The target was 50S ribosomal protein L17 from Candidatus Niyogibacteria.

Target sequence: MRHRKKGRKFGRVRKTRKAFLKSVLRSFVERGKIETTLARAKTVGSLAEKLVTKAKKGGLSKRREIMFWLTPSQTSKILEISQAFKNRRGGYTRITRTRRREHDKAEMAILEFVK

Starting antibody Fv, numbered sequentially along each chain: VH: EVQLQESGPSLVKPSQTLSLTCSVTGDYERFRSYSWIRKFPGNKLEYMGYITYSGDAEYHPSLKSRISITRDTSKNQYYLQLNSVTTEDTATYYCARIMEVYWGQGTSVTVSS VL: DIVLTQSPATLSVTPGDSVSLSCRASQSLGGFLHWYQQKSHESPRLLIKYVSELSSGIPSRFSGSGSGTDFTLSINSVETEDFGMYFCQQVIQLISTFGGGTKLEIK

Structure prediction before any mutation:
Amino acid sequence: MRHRKKGRKFGRVRKTRKAFLKSVLRSFVERGKIETTLARAKTVGSLAEKLVTKAKKGGLSKRREIMFWLTPSQTSKILEISQAFKNRRGGYTRITRTRRREHDKAEMAILEFVK
Amino acid sequence: EVQLQESGPSLVKPSQTLSLTCSVTGDYERFRSYSWIRKFPGNKLEYMGYITYSGDAEYHPSLKSRISITRDTSKNQYYLQLNSVTTEDTATYYCARIMEVYWGQGTSVTVSS
Amino acid sequence: DIVLTQSPATLSVTPGDSVSLSCRASQSLGGFLHWYQQKSHESPRLLIKYVSELSSGIPSRFSGSGSGTDFTLSINSVETEDFGMYFCQQVIQLISTFGGGTKLEIK
Repeated sequence: MRHRKKGRKFGRVRKTRKAFLKSVLRSFVERGKIETTLARAKTVGSLAEKLVTKAKKGGLSKRREIMFWLTPSQTSKILEISQAFKNRRGGYTRITRTRRREHDKAEMAILEFVK
Repeated sequence: EVQLQESGPSLVKPSQTLSLTCSVTGDYERFRSYSWIRKFPGNKLEYMGYITYSGDAEYHPSLKSRISITRDTSKNQYYLQLNSVTTEDTATYYCARIMEVYWGQGTSVTVSS
Repeated sequence: DIVLTQSPATLSVTPGDSVSLSCRASQSLGGFLHWYQQKSHESPRLLIKYVSELSSGIPSRFSGSGSGTDFTLSINSVETEDFGMYFCQQVIQLISTFGGGTKLEIK
């Protein structure tokens, strides 16, 4: 029973990864702080910072861009969060390494919005 | 379980400053921002302004010259000052969690000689 | 300012009737509209968030629909407890605006 996946489907791998990324990002925006793998924290953190930048600019066009990633409720949340960063240019999140998860040895981190 | 309670005078004389307090309990979210909203006689609602969790305030343009919203995070209290009031400022004043998911019970303020 | 126009201003109905309340915006809201109920001497109560999402604890006889600039609050089989004021609010801006309200009253 060792039949394995053969070949990669570009686009499909990208679509599946994007859907998962949306899920992690949405959880982060709702909670403001999540624990996840270091790799995910880096990717989600970068994306969250781009969304804060869009939220600071405002307007319906920017809201629609944010809503590609977030629900309406989560979009309103990131608009609220972004108000604390009016006088700041980037660096809206922080990643703190924690420990290695035991059963798969993944390097873990805390991703959070800075104050 | 978030609860907001407005308090302050029910009668204020024209040209004086209206000062109100919003006391908040049960809100444990990290990003807690609050707003002041008033309802005039005749049921018109006006969004007055908000204060963010970082302490920055924004105000409706029509009120900017005479409104101040401040806070004391140690008391979990949020304050409205409205200067130079007139009889047109007679209203019920509410505090609310931003995006208006939770509202206080409101406090009725009459501006009269 | 984004202007919200609610109609009708007053709607007289008998309990058991089904009704629709209109809110029209001066510009597209992109799904950022809330509906509130306010009874005499009470604070506003959130009914519908983001056009169509029923707020927690709100009876299923309430529903919301619409897009762009035109939005509707529907009440299926009005109950006596439903009489009062209904407001829409745009939440695309943090300094938001409200409609003028619709009074739902007993016929």

All structures and binding outcomes here are computational predictions, and none was measured experimentally.

## Design 1: heavy-chain S33Y

Heavy-chain S33Y was predicted to be strongly deleterious relative to the starting antibody, which remained the template (the best design so far). In CDR-H1, S33 had lain against target E80, hydrogen-bonding to it through both backbone and side chain. The variant had no reliable modelled pose, perhaps because tyrosine was too bulky for such a close polar contact.

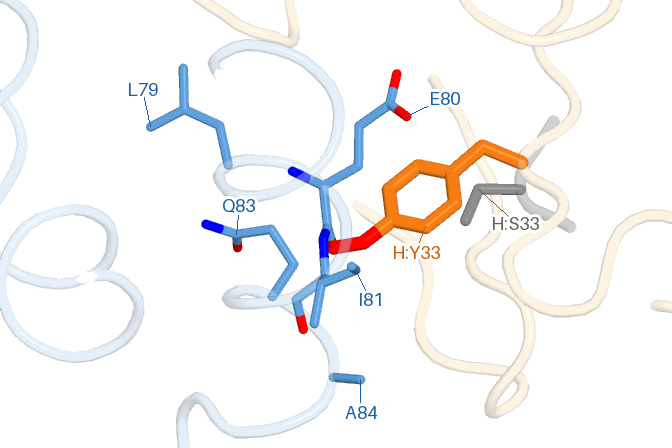
Heavy-chain S33Y near target E80, I81 and Q83, with the old side chain gray, the new one orange and target residues blue. In every panel, a dashed line is a polar contact in that particular model; the description keeps to bonds found in a majority of the models.

## Design 2: light-chain Y50G and L94I

With light-chain Y50G and L94I, predicted affinity was far lower. Y50 in CDR-L2 had rested on target P72 and S73 and hydrogen-bonded to S76, while L94 in CDR-L3 had touched target Q83. No dependable pose emerged. Removing the ring was a plausible cause, but the branching of isoleucine near the backbone could also have interfered.

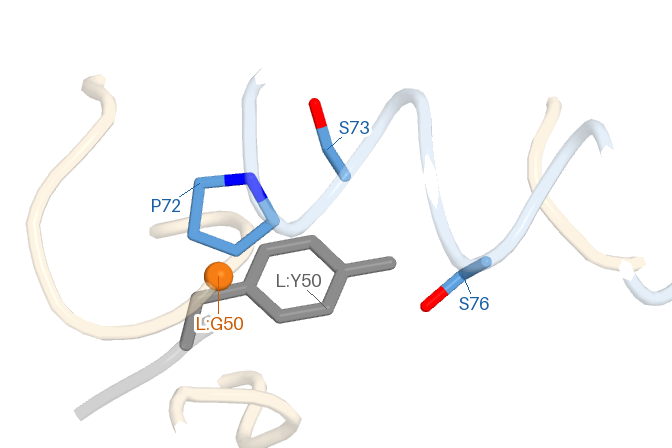
Light-chain Y50G beside target P72, S73 and S76.

## Design 3: heavy-chain Y53F and light-chain F32I

Combining heavy-chain Y53F with light-chain F32I gave a weaker expected binder. In CDR-H2, F53 still met target I81 and A84 but lacked the hydroxyl that had bonded to the I81 backbone. In CDR-L1, I32 kept target R63 and exchanged M67 and T75 for P72. Either loss could have mattered.

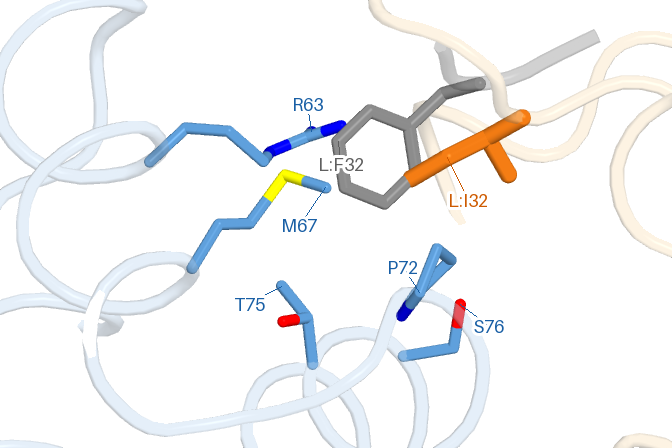
Light-chain F32I among target R63, M67, P72 and T75.

## Design 4: light-chain L94P

On its own, light-chain L94P was predicted to be highly deleterious. Leucine had leaned against target Q83, whereas the proline variant could not be placed with confidence. Proline is shorter and restricts the backbone, so it may have both withdrawn that contact and distorted CDR-L3.

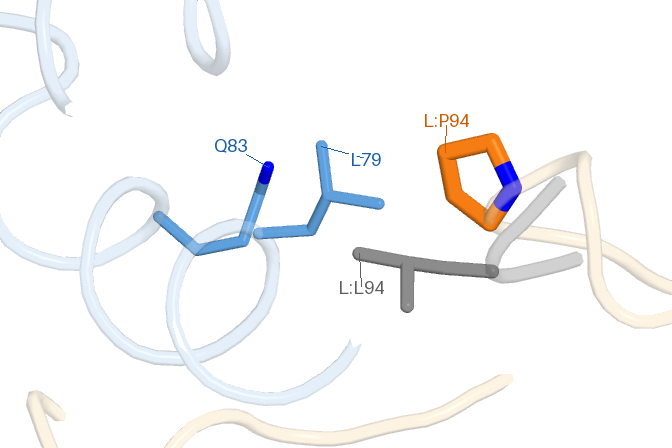
Light-chain L94P laid onto the template's pose, near target L79 and Q83.

## Design 5: light-chain F32M

Light-chain F32M left predicted affinity about the same, and the template was kept. Methionine preserved the contacts with target M67 and T75, trading R63 for P72. A long, flexible hydrophobic side chain could apparently cover this helical surface about as well as a ring.

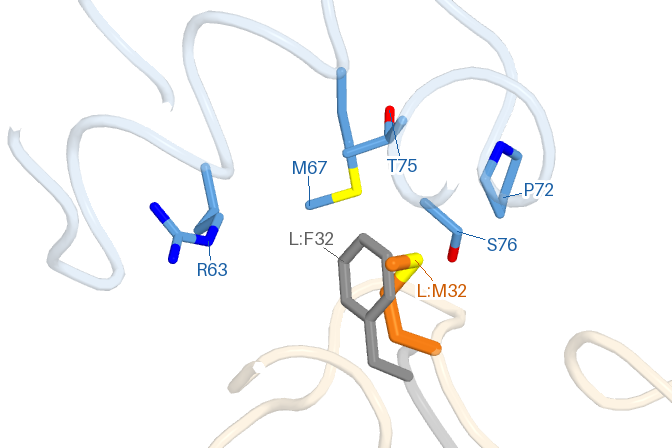
Light-chain F32M with target R63, M67, P72 and T75.

## Design 6: heavy-chain D56N and light-chain L94M

The design carrying heavy-chain D56N and light-chain L94M was expected to be a stronger binder and became the template. D56 in CDR-H2 had only grazed target Q83, while N56 hydrogen-bonded to the backbone of Q83 and A84. Unlike aspartate, asparagine can donate hydrogen bonds to carbonyls at a helix end. M94 extended its reach from target Q83 to L79 and E80. Both substitutions added contacts, so neither could claim the gain alone.

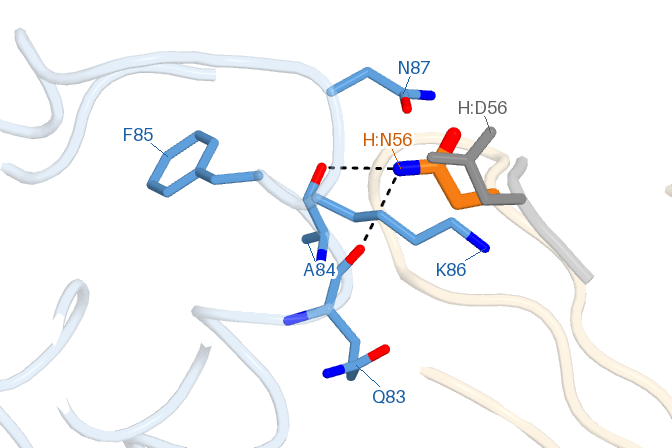
Heavy-chain D56N beside target Q83, A84 and N87.

## Design 7: heavy-chain T52Y and light-chain I92P

Predicted affinity fell sharply with heavy-chain T52Y and light-chain I92P. Y52 in CDR-H2 retained target Q83 but lost A84, as did the neighbouring heavy-chain S54. In CDR-L3, I92 had contacted target L60 and R63 and bonded to R63 through its backbone, while proline made no lasting contact. Crowding in one loop and stiffening of the other were both possible explanations.

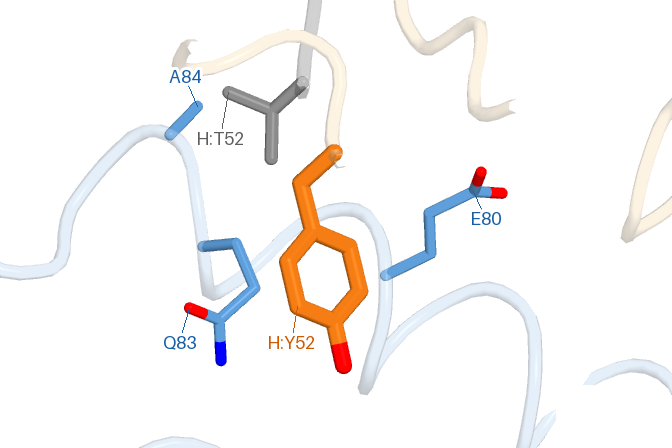
Heavy-chain T52Y near target E80, Q83 and A84.

## Design 8: heavy-chain S33T and light-chain G31I

Together, heavy-chain S33T and light-chain G31I were predicted to be beneficial, and both were carried forward. Threonine kept the hydroxyl bond to target E80 and restored a backbone bond lost in design 6. In CDR-L1, isoleucine supplied a nonpolar contact with target P72 where glycine had offered none. These additions apparently outweighed the loss of a salt bridge between heavy-chain R30 and target E112.

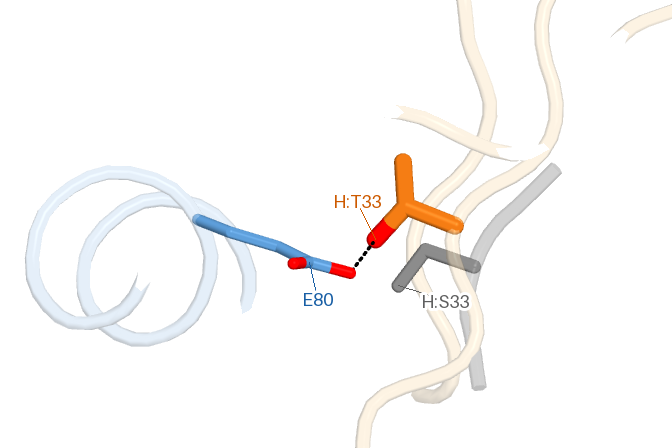
Heavy-chain S33T next to target E80.

## Design 9: light-chain F32Y and I92R

Light-chain F32Y with I92R produced a much weaker expected binder. In the template, F32 had covered target L60, R63 and M67, and I92 had touched L60 and bonded to R63. The variant lacked a trustworthy pose. Both substitutions brought polar groups to a largely hydrophobic patch, and arginine may also have been repelled by target R63.

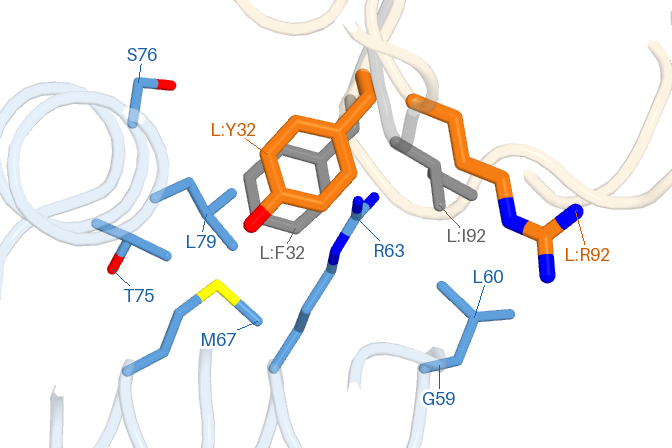
Light-chain F32Y and I92R around target L60, R63 and M67.

## Design 10: heavy-chain Y53F and I98T

Heavy-chain Y53F and I98T were predicted to be neutral as a pair and were not kept. F53 held target A84 but lost K115, while T98 in CDR-H3 settled against target E80, which isoleucine had only brushed. The Y53 hydroxyl seemed dispensable here. That cast suspicion on light-chain F32I in design 3, although the templates differed.

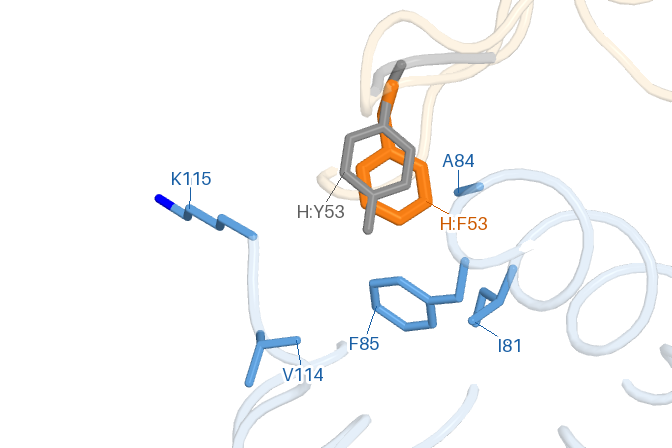
Heavy-chain Y53F near target I81, A84 and K115.

## Design 11: heavy-chain S54Q and N56T

Predicted affinity hardly moved with heavy-chain S54Q and N56T, so the template stood. Q54 still touched target A84 but no longer bonded to its backbone, and T56 gave up the hydrogen bonds to target Q83, A84 and N87. Either these CDR-H2 bonds contributed little, or the returning salt bridge from heavy-chain R30 to target E112 compensated.

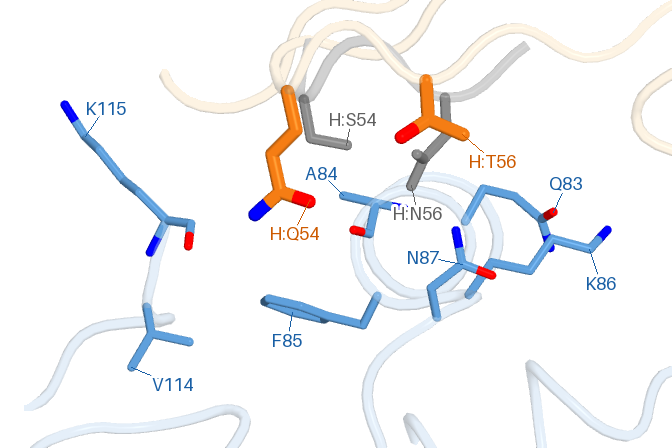
Heavy-chain S54Q and N56T alongside target Q83, A84 and N87.

## Design 12: heavy-chain N56R and light-chain Y50F

The pairing of heavy-chain N56R and light-chain Y50F was predicted to be neutral and was not adopted. Arginine hydrogen-bonded to target Q83 and lay along K86, replacing the bonds to A84 and N87. F50 stayed on target P72 and S73 without bonding to S76. Read alongside design 2, this suggested that the ring mattered more than its hydroxyl.

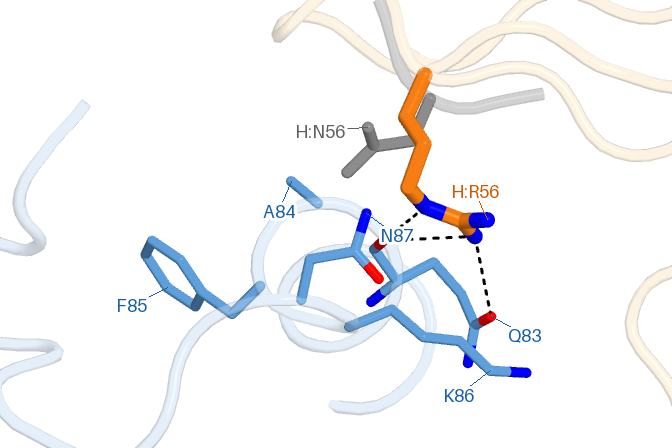
Heavy-chain N56R beside target Q83, A84, K86 and N87.

## Design 13: light-chain I92F

Light-chain I92F raised predicted affinity, and this design became the template. Phenylalanine kept the backbone bond to target R63 and widened the side-chain contact from L60 to G59, L60 and R63. The broad ring probably buried more nonpolar surface, including the aliphatic stem of R63. Heavy-chain R30 also regained its salt bridge with target E112.

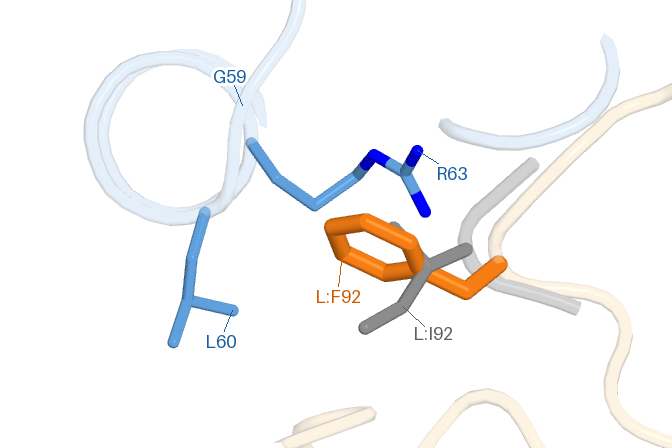
Light-chain I92F against target G59, L60 and R63.

## Design 14: heavy-chain T52S and I98G

Heavy-chain T52S plus I98G was expected to bind about as well as the template, which was retained. Serine kept target Q83 but lost A84. I98 had made no stable contact, so glycine had little to forfeit. Nearby, heavy-chain R32 gained a salt bridge with target E80 but approached the like-charged K77, changes that may have offset each other.

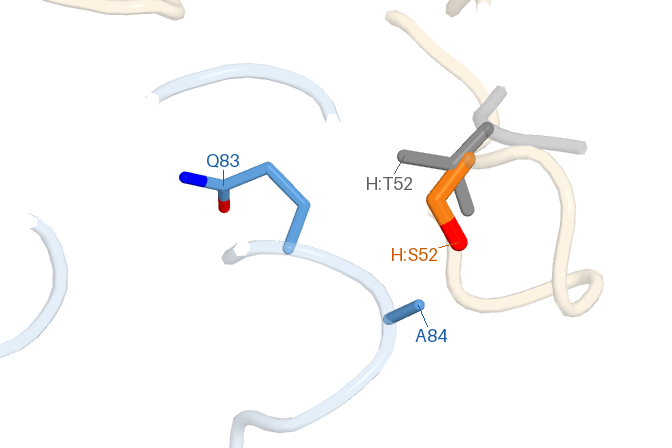
Heavy-chain T52S near target Q83 and A84.

## Design 15: heavy-chain Y50L and light-chain V91N

With heavy-chain Y50L and light-chain V91N, predicted affinity was lower. Y50 in CDR-H2 had both touched and hydrogen-bonded to target Q83, whereas leucine made no persistent contact. Heavy-chain T52 lost its hold on target Q83 and A84 too. N91 in CDR-L3, replacing a valine that skimmed target R63, bonded to S76, but this apparently could not offset the loosened CDR-H2.

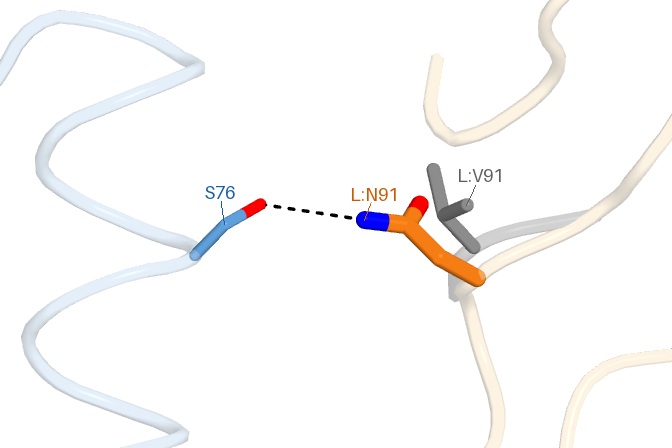
Light-chain V91N beside target S76.

## Design 16: heavy-chain Y50K and light-chain I31Y

Heavy-chain Y50K and light-chain I31Y were predicted to be strongly deleterious in combination. Lysine abandoned target Q83 for a salt bridge with E80, while heavy-chain T33 lost its backbone bond to E80. Y31 kept target M67 but lost P72. The substitutions were not separated, but as in design 15, a new polar contact seemed poor compensation for losing the tyrosine at Q83.

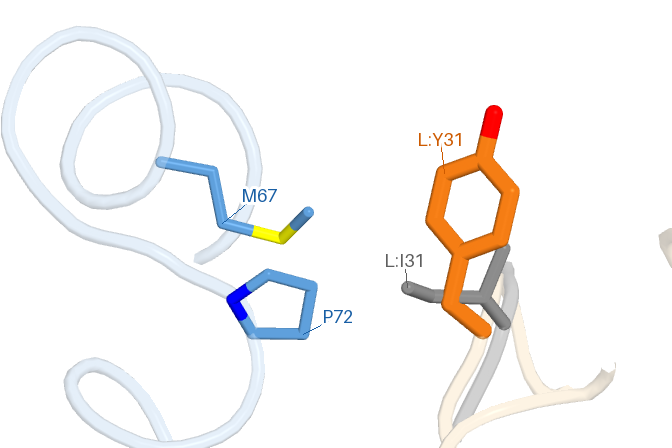
Light-chain I31Y with target M67 and P72.

## Design 17: heavy-chain T52S

Alone, heavy-chain T52S was predicted to be neutral, leaving the template unchanged. Threonine had contacted target Q83 and A84, whereas serine only just reached Q83. Heavy-chain Y53 meanwhile gained contact with target I81 and bonded to its backbone. As in design 14, the threonine methyl group appeared expendable.

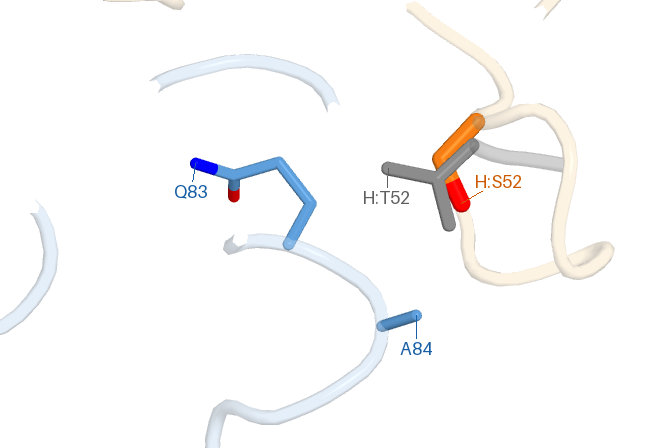
Heavy-chain T52S beside target Q83 and A84.

## Design 18: heavy-chain R30E and light-chain F32L

Heavy-chain R30E with light-chain F32L was expected to be a far weaker binder. R30 in CDR-H1 had touched target G32, formed a salt bridge with E112 and bonded to the F113 backbone. Glutamate, probably repelled by E112, paired with target K115 instead. L32 kept target R63 but lost M67 and T75, as isoleucine had in design 3. Both substitutions plausibly contributed.

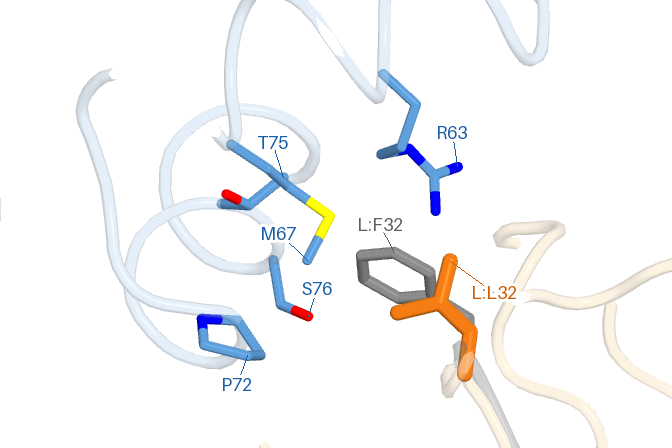
Light-chain F32L among target R63, M67 and T75.

## What the target wanted from a binder

Design 13 was the best overall, with far higher predicted affinity than the starting antibody and a confidently modelled interface. It carried heavy-chain S33T and D56N and light-chain G31I, I92F and L94M.

Final sequence: VH: EVQLQESGPSLVKPSQTLSLTCSVTGDYERFRTYSWIRKFPGNKLEYMGYITYSGNAEYHPSLKSRISITRDTSKNQYYLQLNSVTTEDTATYYCARIMEVYWGQGTSVTVSS VL: DIVLTQSPATLSVTPGDSVSLSCRASQSLGIFLHWYQQKSHESPRLLIKYVSELSSGIPSRFSGSGSGTDFTLSINSVETEDFGMYFCQQVFQMISTFGGGTKLEIK

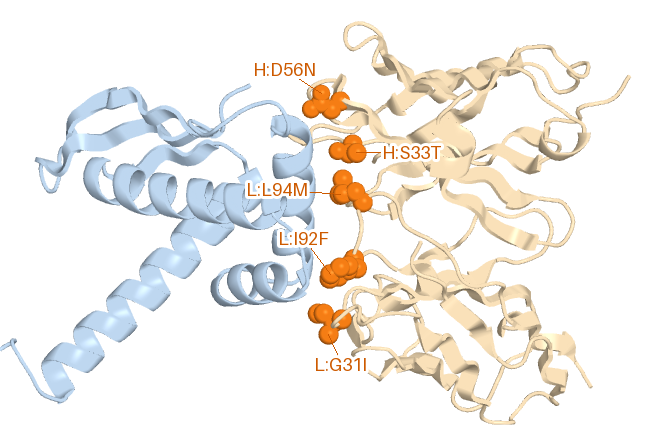
The final complex, with the target pale blue, the binder pale orange and side chains that differ from the start as orange spheres.

On the light chain, the predictions favored hydrophobic coverage: phenylalanine at 92 against target G59, L60 and R63, phenylalanine or methionine at 32 over M67 and T75, isoleucine at 31 and an aromatic ring at 50 beside P72, and methionine at 94 along L79, E80 and Q83.

On the heavy chain, they favored a small hydroxyl-bearing residue at 33 for target E80, tyrosine at 50 for Q83 and arginine at 30 for E112. Heavy-chain F31 against target K77, I81 and F113 and the salt bridges from heavy-chain E29 and E58 to target K77 and K86 were also present, but those residues were never varied. Heavy-chain 53, 54, 56 and 98 tolerated the alternatives tried, at least in some pairings, and 52 accepted serine.

The clearest things to avoid were tyrosine at heavy-chain 33 and proline at light-chain 94. With less certainty, because the substitutions came in pairs, the predictions also disfavored bulk at heavy-chain 52, charge reversal at heavy-chain 30, loss of the ring at position 50 of either chain, shorter branched side chains at light-chain 32, and proline or arginine at light-chain 92.